# Reshaping a minibinder for a clostridial DUF4879 domain-containing protein

Target sequence: MTVGSVSFAAPAAPLTDVMVYAVGSEQYGQYEYLDYDQIRTVEDHGGDPFYIVTADYGYSRQSSRIAKLNGIKLDYIGTEDIDTNGDSIVDVFLHYWDASGQTGGEFTYQATSENAPWNTYSDSIIIR

Starting binder, 68 residues: QKFFKYMRKYGDGSVYLFEAGNYKIVFIVDDGDLFVIAIFSSEKSEEEIEKYIPLHVRRFFKRKRRQQ

The target site spans strands and loops. It offers tyrosines (Y21, Y33, Y36, Y57), aliphatic side chains (M19, I82, V92), acidic groups (D17, D35, D91, D123) and a polar loop through T84, N85 and G86.

Every structure and binding effect here is computed rather than measured. Each round applies swaps to the incumbent, the best design so far. The starting binder cannot be placed reliably on the target, so its contacts are unknown.

## Round 1: R58H + R59N

Q: What happens when neighboring arginines in the binder's helix become histidine and asparagine?

A: Computed binding goes down. No reliable pose emerges, and neither swap can be blamed individually.

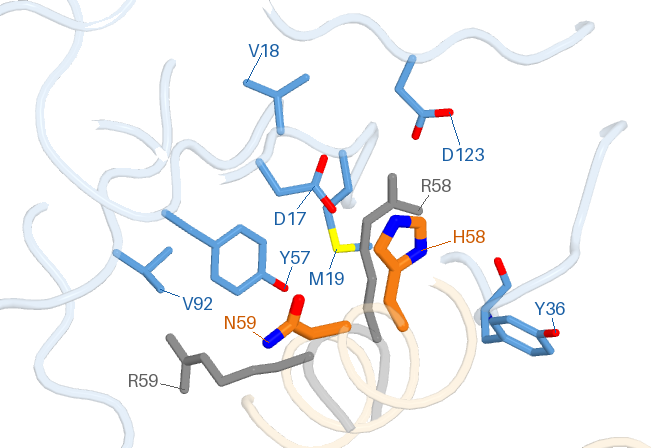
R58H + R59N, with old side chains in gray, new ones in orange, and target residues including D17, Y36 and Y57 in blue. These views use one predicted model apiece and draw its polar contacts as dashes; the discussion ignores those that don't recur across predictions.

## Round 2: R59I

Q: What if binder R59 alone becomes a branched, nonpolar isoleucine?

A: The swap is predicted to be deleterious. Lost charge may matter, but there is no dependable pose to check.

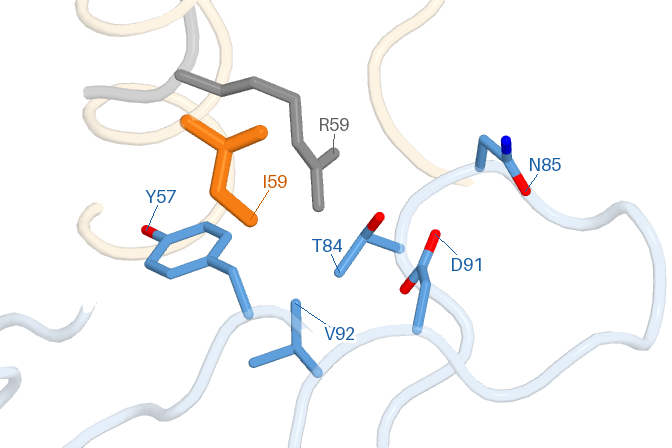
R59I with target Y57, T84 and D91.

## Round 3: I39M + R58I

Q: How does the binder fare with methionine at 39, in strand 4, and isoleucine at 58?

A: The calculation disfavors the pair. Placement stays uncertain, leaving the cause open.

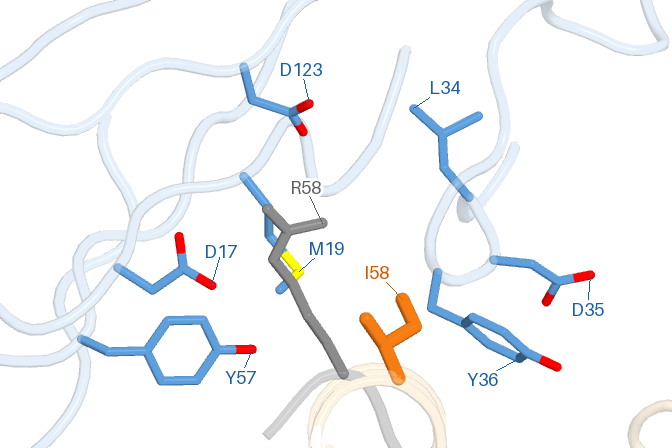
R58I with target D17, Y36 and D123.

## Round 4: R59K

Q: What does lysine do in place of binder R59?

A: It is predicted to be neutral and is not kept. The pose remains unresolved, though the contrast with isoleucine suggests that positive charge is useful here.

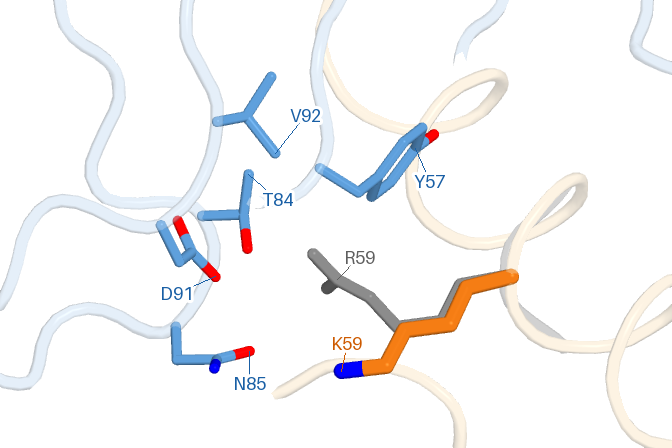
R59K with target Y57, T84 and D91.

## Round 5: K62D

Q: What follows from reversing the charge at binder K62, further along the helix?

A: Computed binding is about unchanged, still without a trustworthy pose. K62 stays.

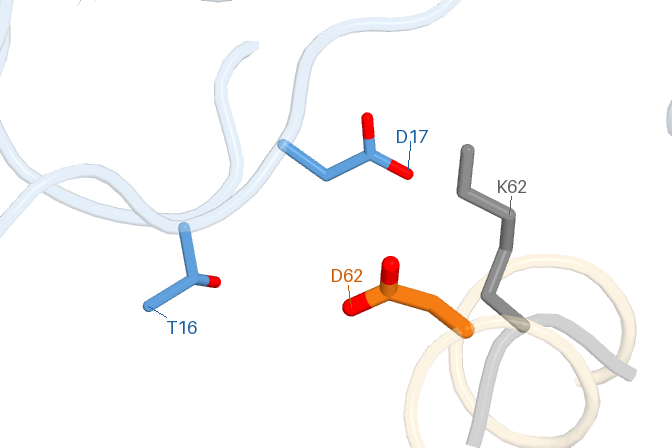
K62D with target T16 and D17.

## Round 6: R59S

Q: What if binder R59 shrinks to a polar serine?

A: This is predicted to diminish binding. Contacts remain unknown, but the result again fits a preference for a long, positive side chain.

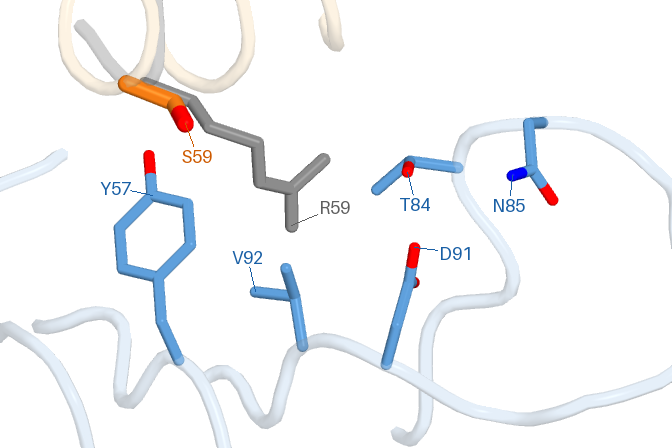
R59S with target Y57, T84 and D91.

## Round 7: P54S + R58K

Q: In the binder's helix, P54 becomes serine and R58 becomes lysine. What is the effect?

A: The variant is expected to be a weaker binder, although its charge is preserved. No reliable pose explains why.

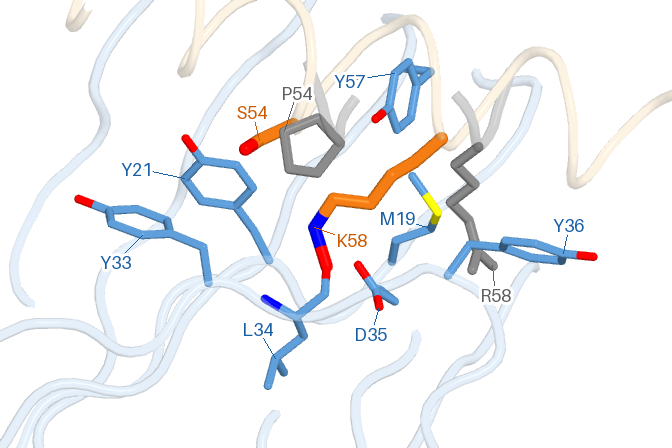
P54S + R58K with target Y21, Y33, Y36 and Y57.

## Round 8: R58Y

Q: How does an aromatic tyrosine compare with binder R58?

A: Computed binding drops, possibly through loss of charge, and placement is still unclear. The starting design remains the incumbent.

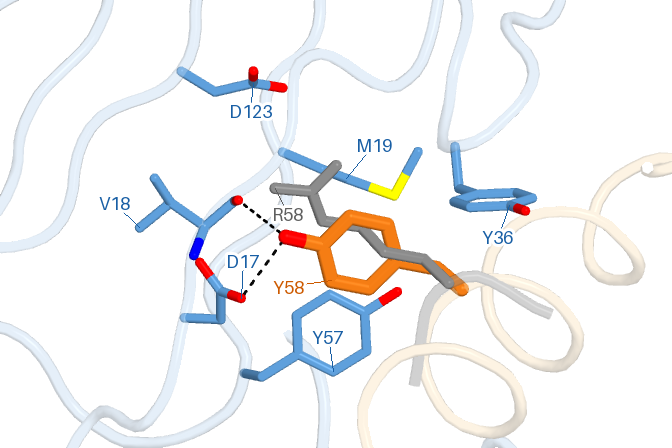
R58Y with target D17, Y36 and D123.

## Round 9: F40Y

Q: What comes of adding a hydroxyl to binder F40, in strand 4?

A: The swap is predicted to boost binding and is kept. The binder now has a credible pose, with Y40 lying against target T84 and N85 and hydrogen bonding to the T84 backbone. The hydroxyl plausibly anchors the ring to this polar loop.

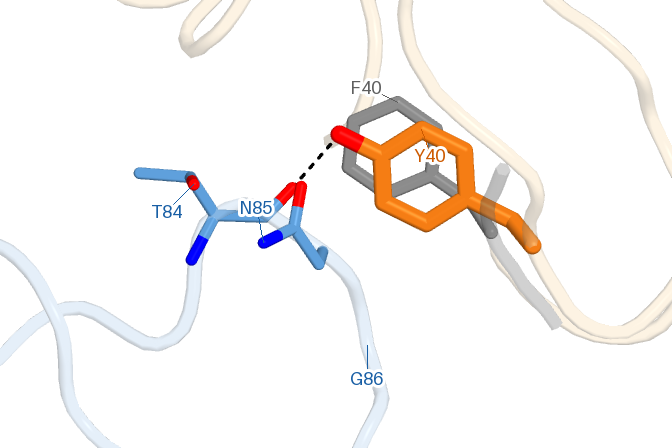
F40Y with target T84, N85 and G86.

## Round 10: R58M

Q: In the incumbent, R58 forms salt bridges with target D17 and D123, hydrogen bonds to the V18 and Y36 backbones, and rests against M19, Y36 and Y57. What does methionine do here?

A: Computed binding falls sharply, and the pose becomes unreliable. Methionine is long and flexible but supplies neither charge nor side-chain hydrogen bond donors, which probably hold this region in place.

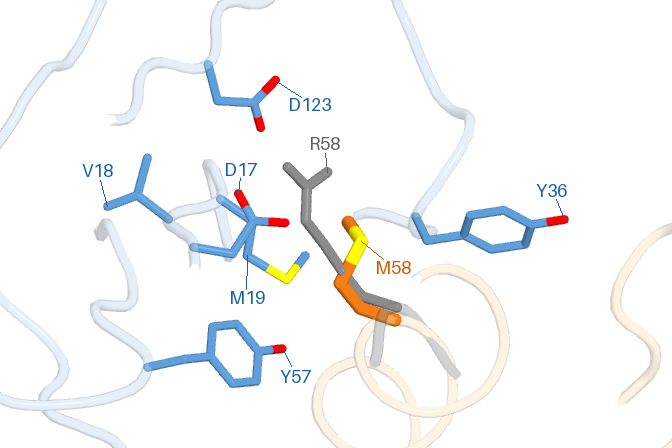
R58M with target D17, V18, Y36 and D123.

## Round 11: Y52L

Q: Y52, in the binder's helix, leans on target I82. What if it becomes leucine?

A: The calculation favors leucine, which joins the incumbent. L52 touches target T84 instead, and binder K51 gains contact with target Y33. The smaller side chain may let the helix settle more snugly.

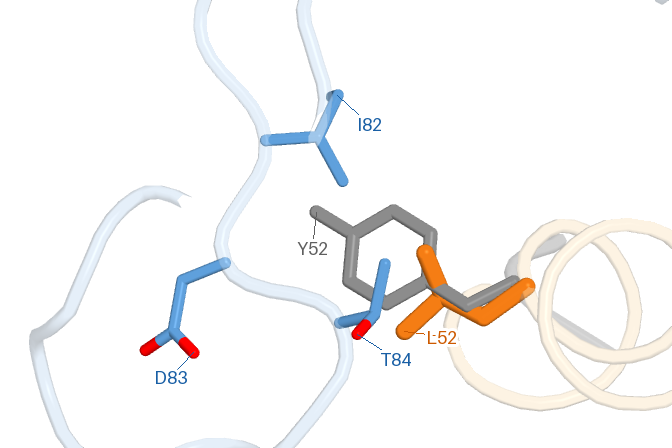
Y52L with target I82, D83 and T84.

## Round 12: K51W

Q: Binder K51 touches target Y33, and its backbone hydrogen bonds to target Y21. How does tryptophan fare?

A: It is predicted to be deleterious. W51 keeps those interactions and also reaches target I82, so the contacts do not explain the loss.

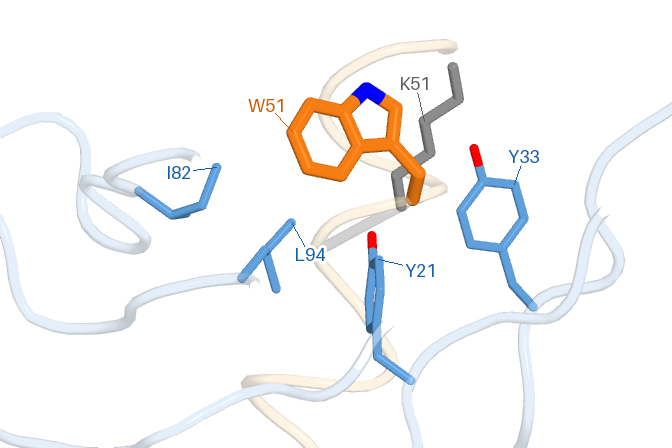
K51W with target Y21, Y33 and I82.

## Round 13: Y40S

Q: Binder Y40 lies along target T84, N85 and G86, hydrogen bonding to the T84 backbone. What happens with serine, which also carries a hydroxyl?

A: Computed binding goes down. S40 makes no lasting target contact, suggesting that the ring provides both packing surface and the reach the hydroxyl needs.

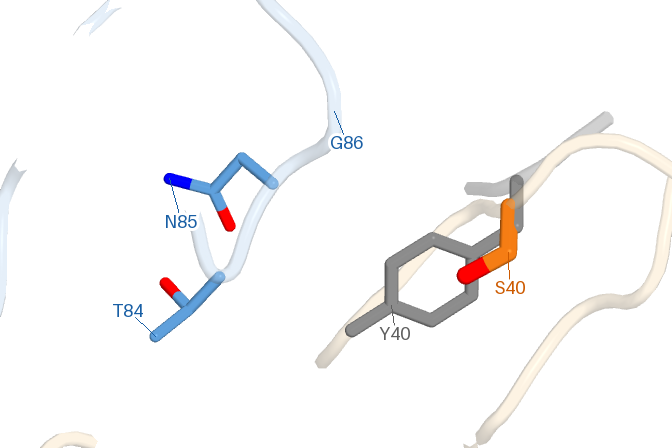
Y40S with target T84, N85 and G86.

## Round 14: L52M + R58F

Q: Binder L52 touches target T84, while binder R58 bridges target D17 and D123. What do methionine and phenylalanine bring?

A: This variant is expected to be a much weaker binder, and it has no dependable pose. Losing arginine's polar network is a likely cause, given round 10, though L52M may contribute.

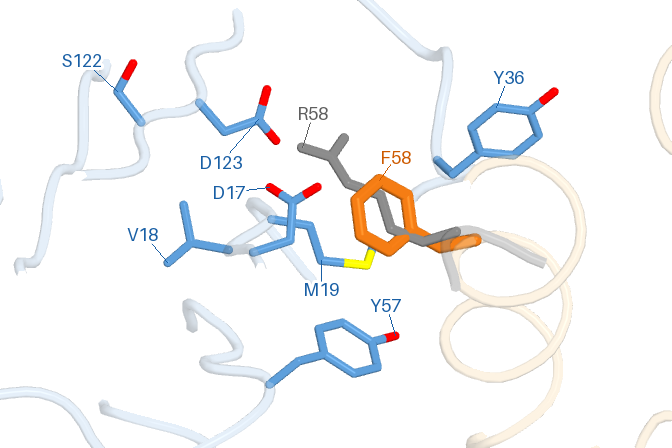
R58F with target D17, Y36, Y57 and D123.

## Round 15: H56N + R65K

Q: In the binder's helix, H56 sits against target T84 and hydrogen bonds to its backbone, while R65 has no persistent target contact. What do asparagine and lysine change?

A: The pair is predicted to be beneficial and is carried forward. N56 retains histidine's interactions and adds a hydrogen bond to the T84 side chain. Binder A38 now touches target N85, and binder I39 forms a backbone-to-backbone hydrogen bond with it. K65 stays out of the interface, so a closer fit around N56 seems the likelier cause, but neither swap is tested alone.

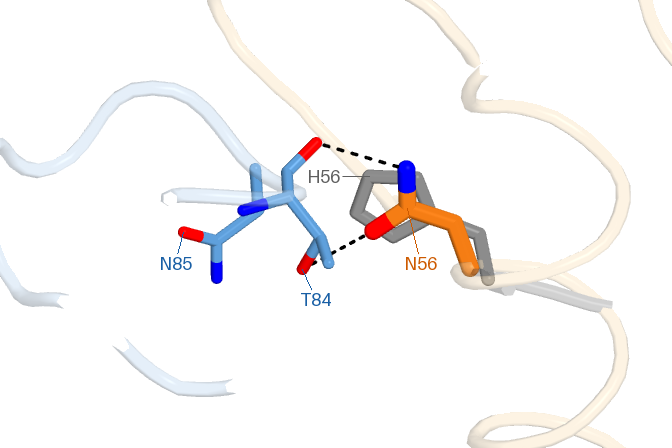
H56N with target T84 and N85.

## Round 16: L55F + R58Y

Q: Binder L55 nestles among target Y21, T84 and V92, its backbone hydrogen bonding to Y57. Binder R58 pairs with target D17 and D123. What if both turn aromatic?

A: The calculation strongly disfavors this, and the binder can no longer be placed reliably. Tyrosine cannot make arginine's salt bridges, and phenylalanine may crowd leucine's niche, although its separate effect is unknown.

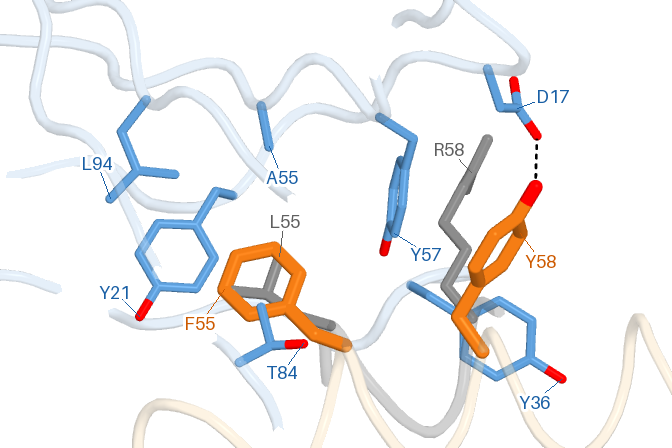
L55F + R58Y with target D17, Y21, Y57 and T84.

## Round 17: Y10F + F61M

Q: Binder Y10, in strand 1, touches target D35 and Y36, and binder F61 meets Y36 from the helix. How do phenylalanine at 10 and methionine at 61 fare?

A: Computed binding goes up, and both swaps are kept. Each new residue rests against target Y36, while position 10 loses its D35 contact. A less polar ring and a flexible methionine may fit around Y36 better, but the credit cannot be divided.

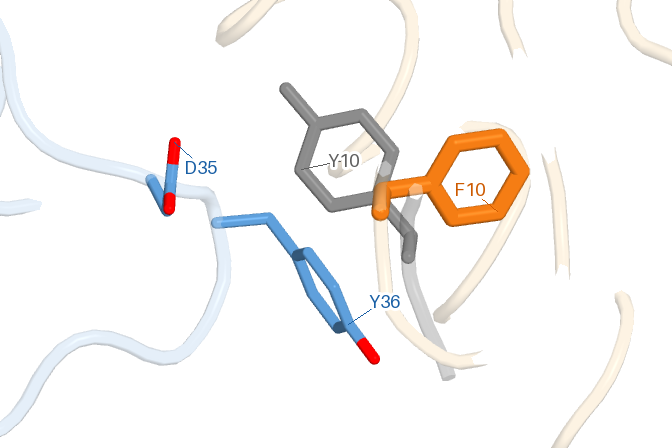
Y10F with target D35 and Y36.

## Round 18: D30V + R58H

Q: Binder D30, in strand 3, has no stable target contact, whereas R58 engages target D17, D123 and nearby backbone. What follows from valine and histidine?

A: Together they are predicted to diminish binding. V30 remains outside the interface. H58 hydrogen bonds to target D17 and still touches M19, Y36 and Y57, but the salt bridges and backbone hydrogen bonds vanish, and binder K62 stops packing against D17. Packing at 58 apparently cannot replace arginine's polar network.

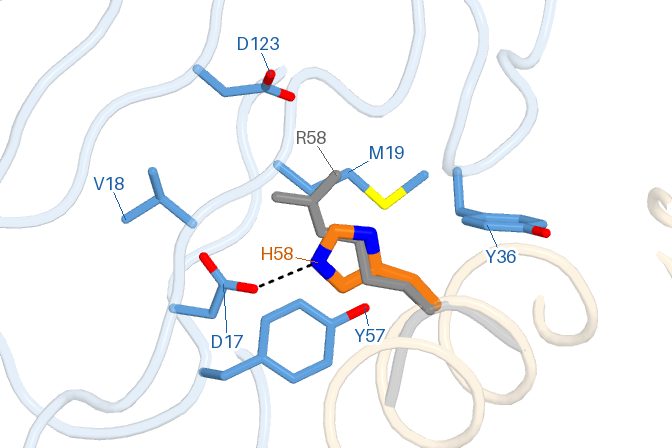
R58H with target D17, M19, Y36 and Y57.

## Round 19: R8K + K51R

Q: Binder R8, in strand 1, forms a salt bridge with target D35, and binder K51 contacts target Y21 and Y33. What if arginine and lysine trade places?

A: The exchange is predicted to be neutral and is not kept. The same contacts persist, suggesting that either positive side chain serves.

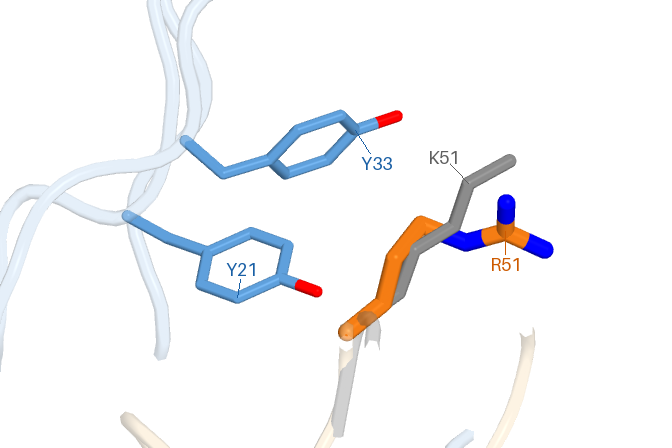
K51R with target Y21 and Y33.

## The resulting design

The best design is the incumbent from round 17, carrying Y10F + F40Y + Y52L + H56N + F61M + R65K. It has a confidently modelled interface and is expected to be a far stronger binder than the start.

Final sequence: QKFFKYMRKFGDGSVYLFEAGNYKIVFIVDDGDLFVIAIYSSEKSEEEIEKLIPLNVRRFMKRKKRQQ

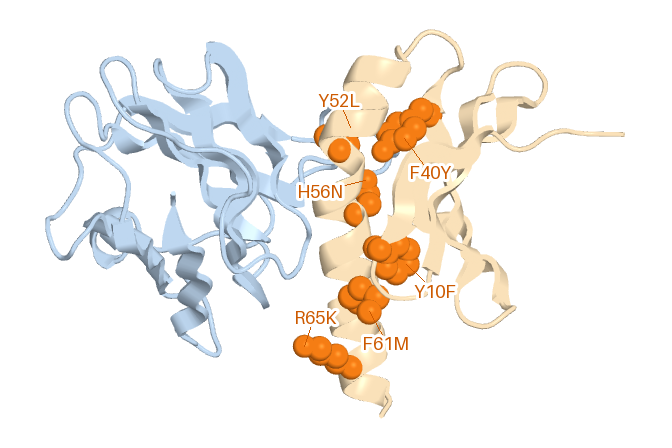
The final complex, with the target in pale blue, the binder in pale orange, and side chains that differ from the start as orange spheres.

## What this target wants from a binder

The predictions most consistently favor arginine at binder position 58, where it joins target D17 and D123, bonds to backbone and packs against M19, Y36 and Y57. Every variant replacing it is disfavored, even one with lysine alongside P54S. At binder 59, which finally pairs with target D91, they favor arginine or lysine over isoleucine or serine. Binder R8 and K62 also meet acidic groups, though reversing the charge at 62 is predicted to be neutral in the starting design.

Along the target's T84–G86 loop, the predictions favor hydrogen bonding with close packing: tyrosine at binder 40 and, on evidence from a paired swap, asparagine at 56. Leucine is preferred to tyrosine at binder 52, and L55 supplies nearby nonpolar packing. Around target Y36, nonpolar F10 and M61 on the binder are favored together.

The calculations argue against removing positive charge at binder 58 or 59, shortening Y40 to serine, or placing tryptophan at 51, where extra contact does not translate into better predicted binding.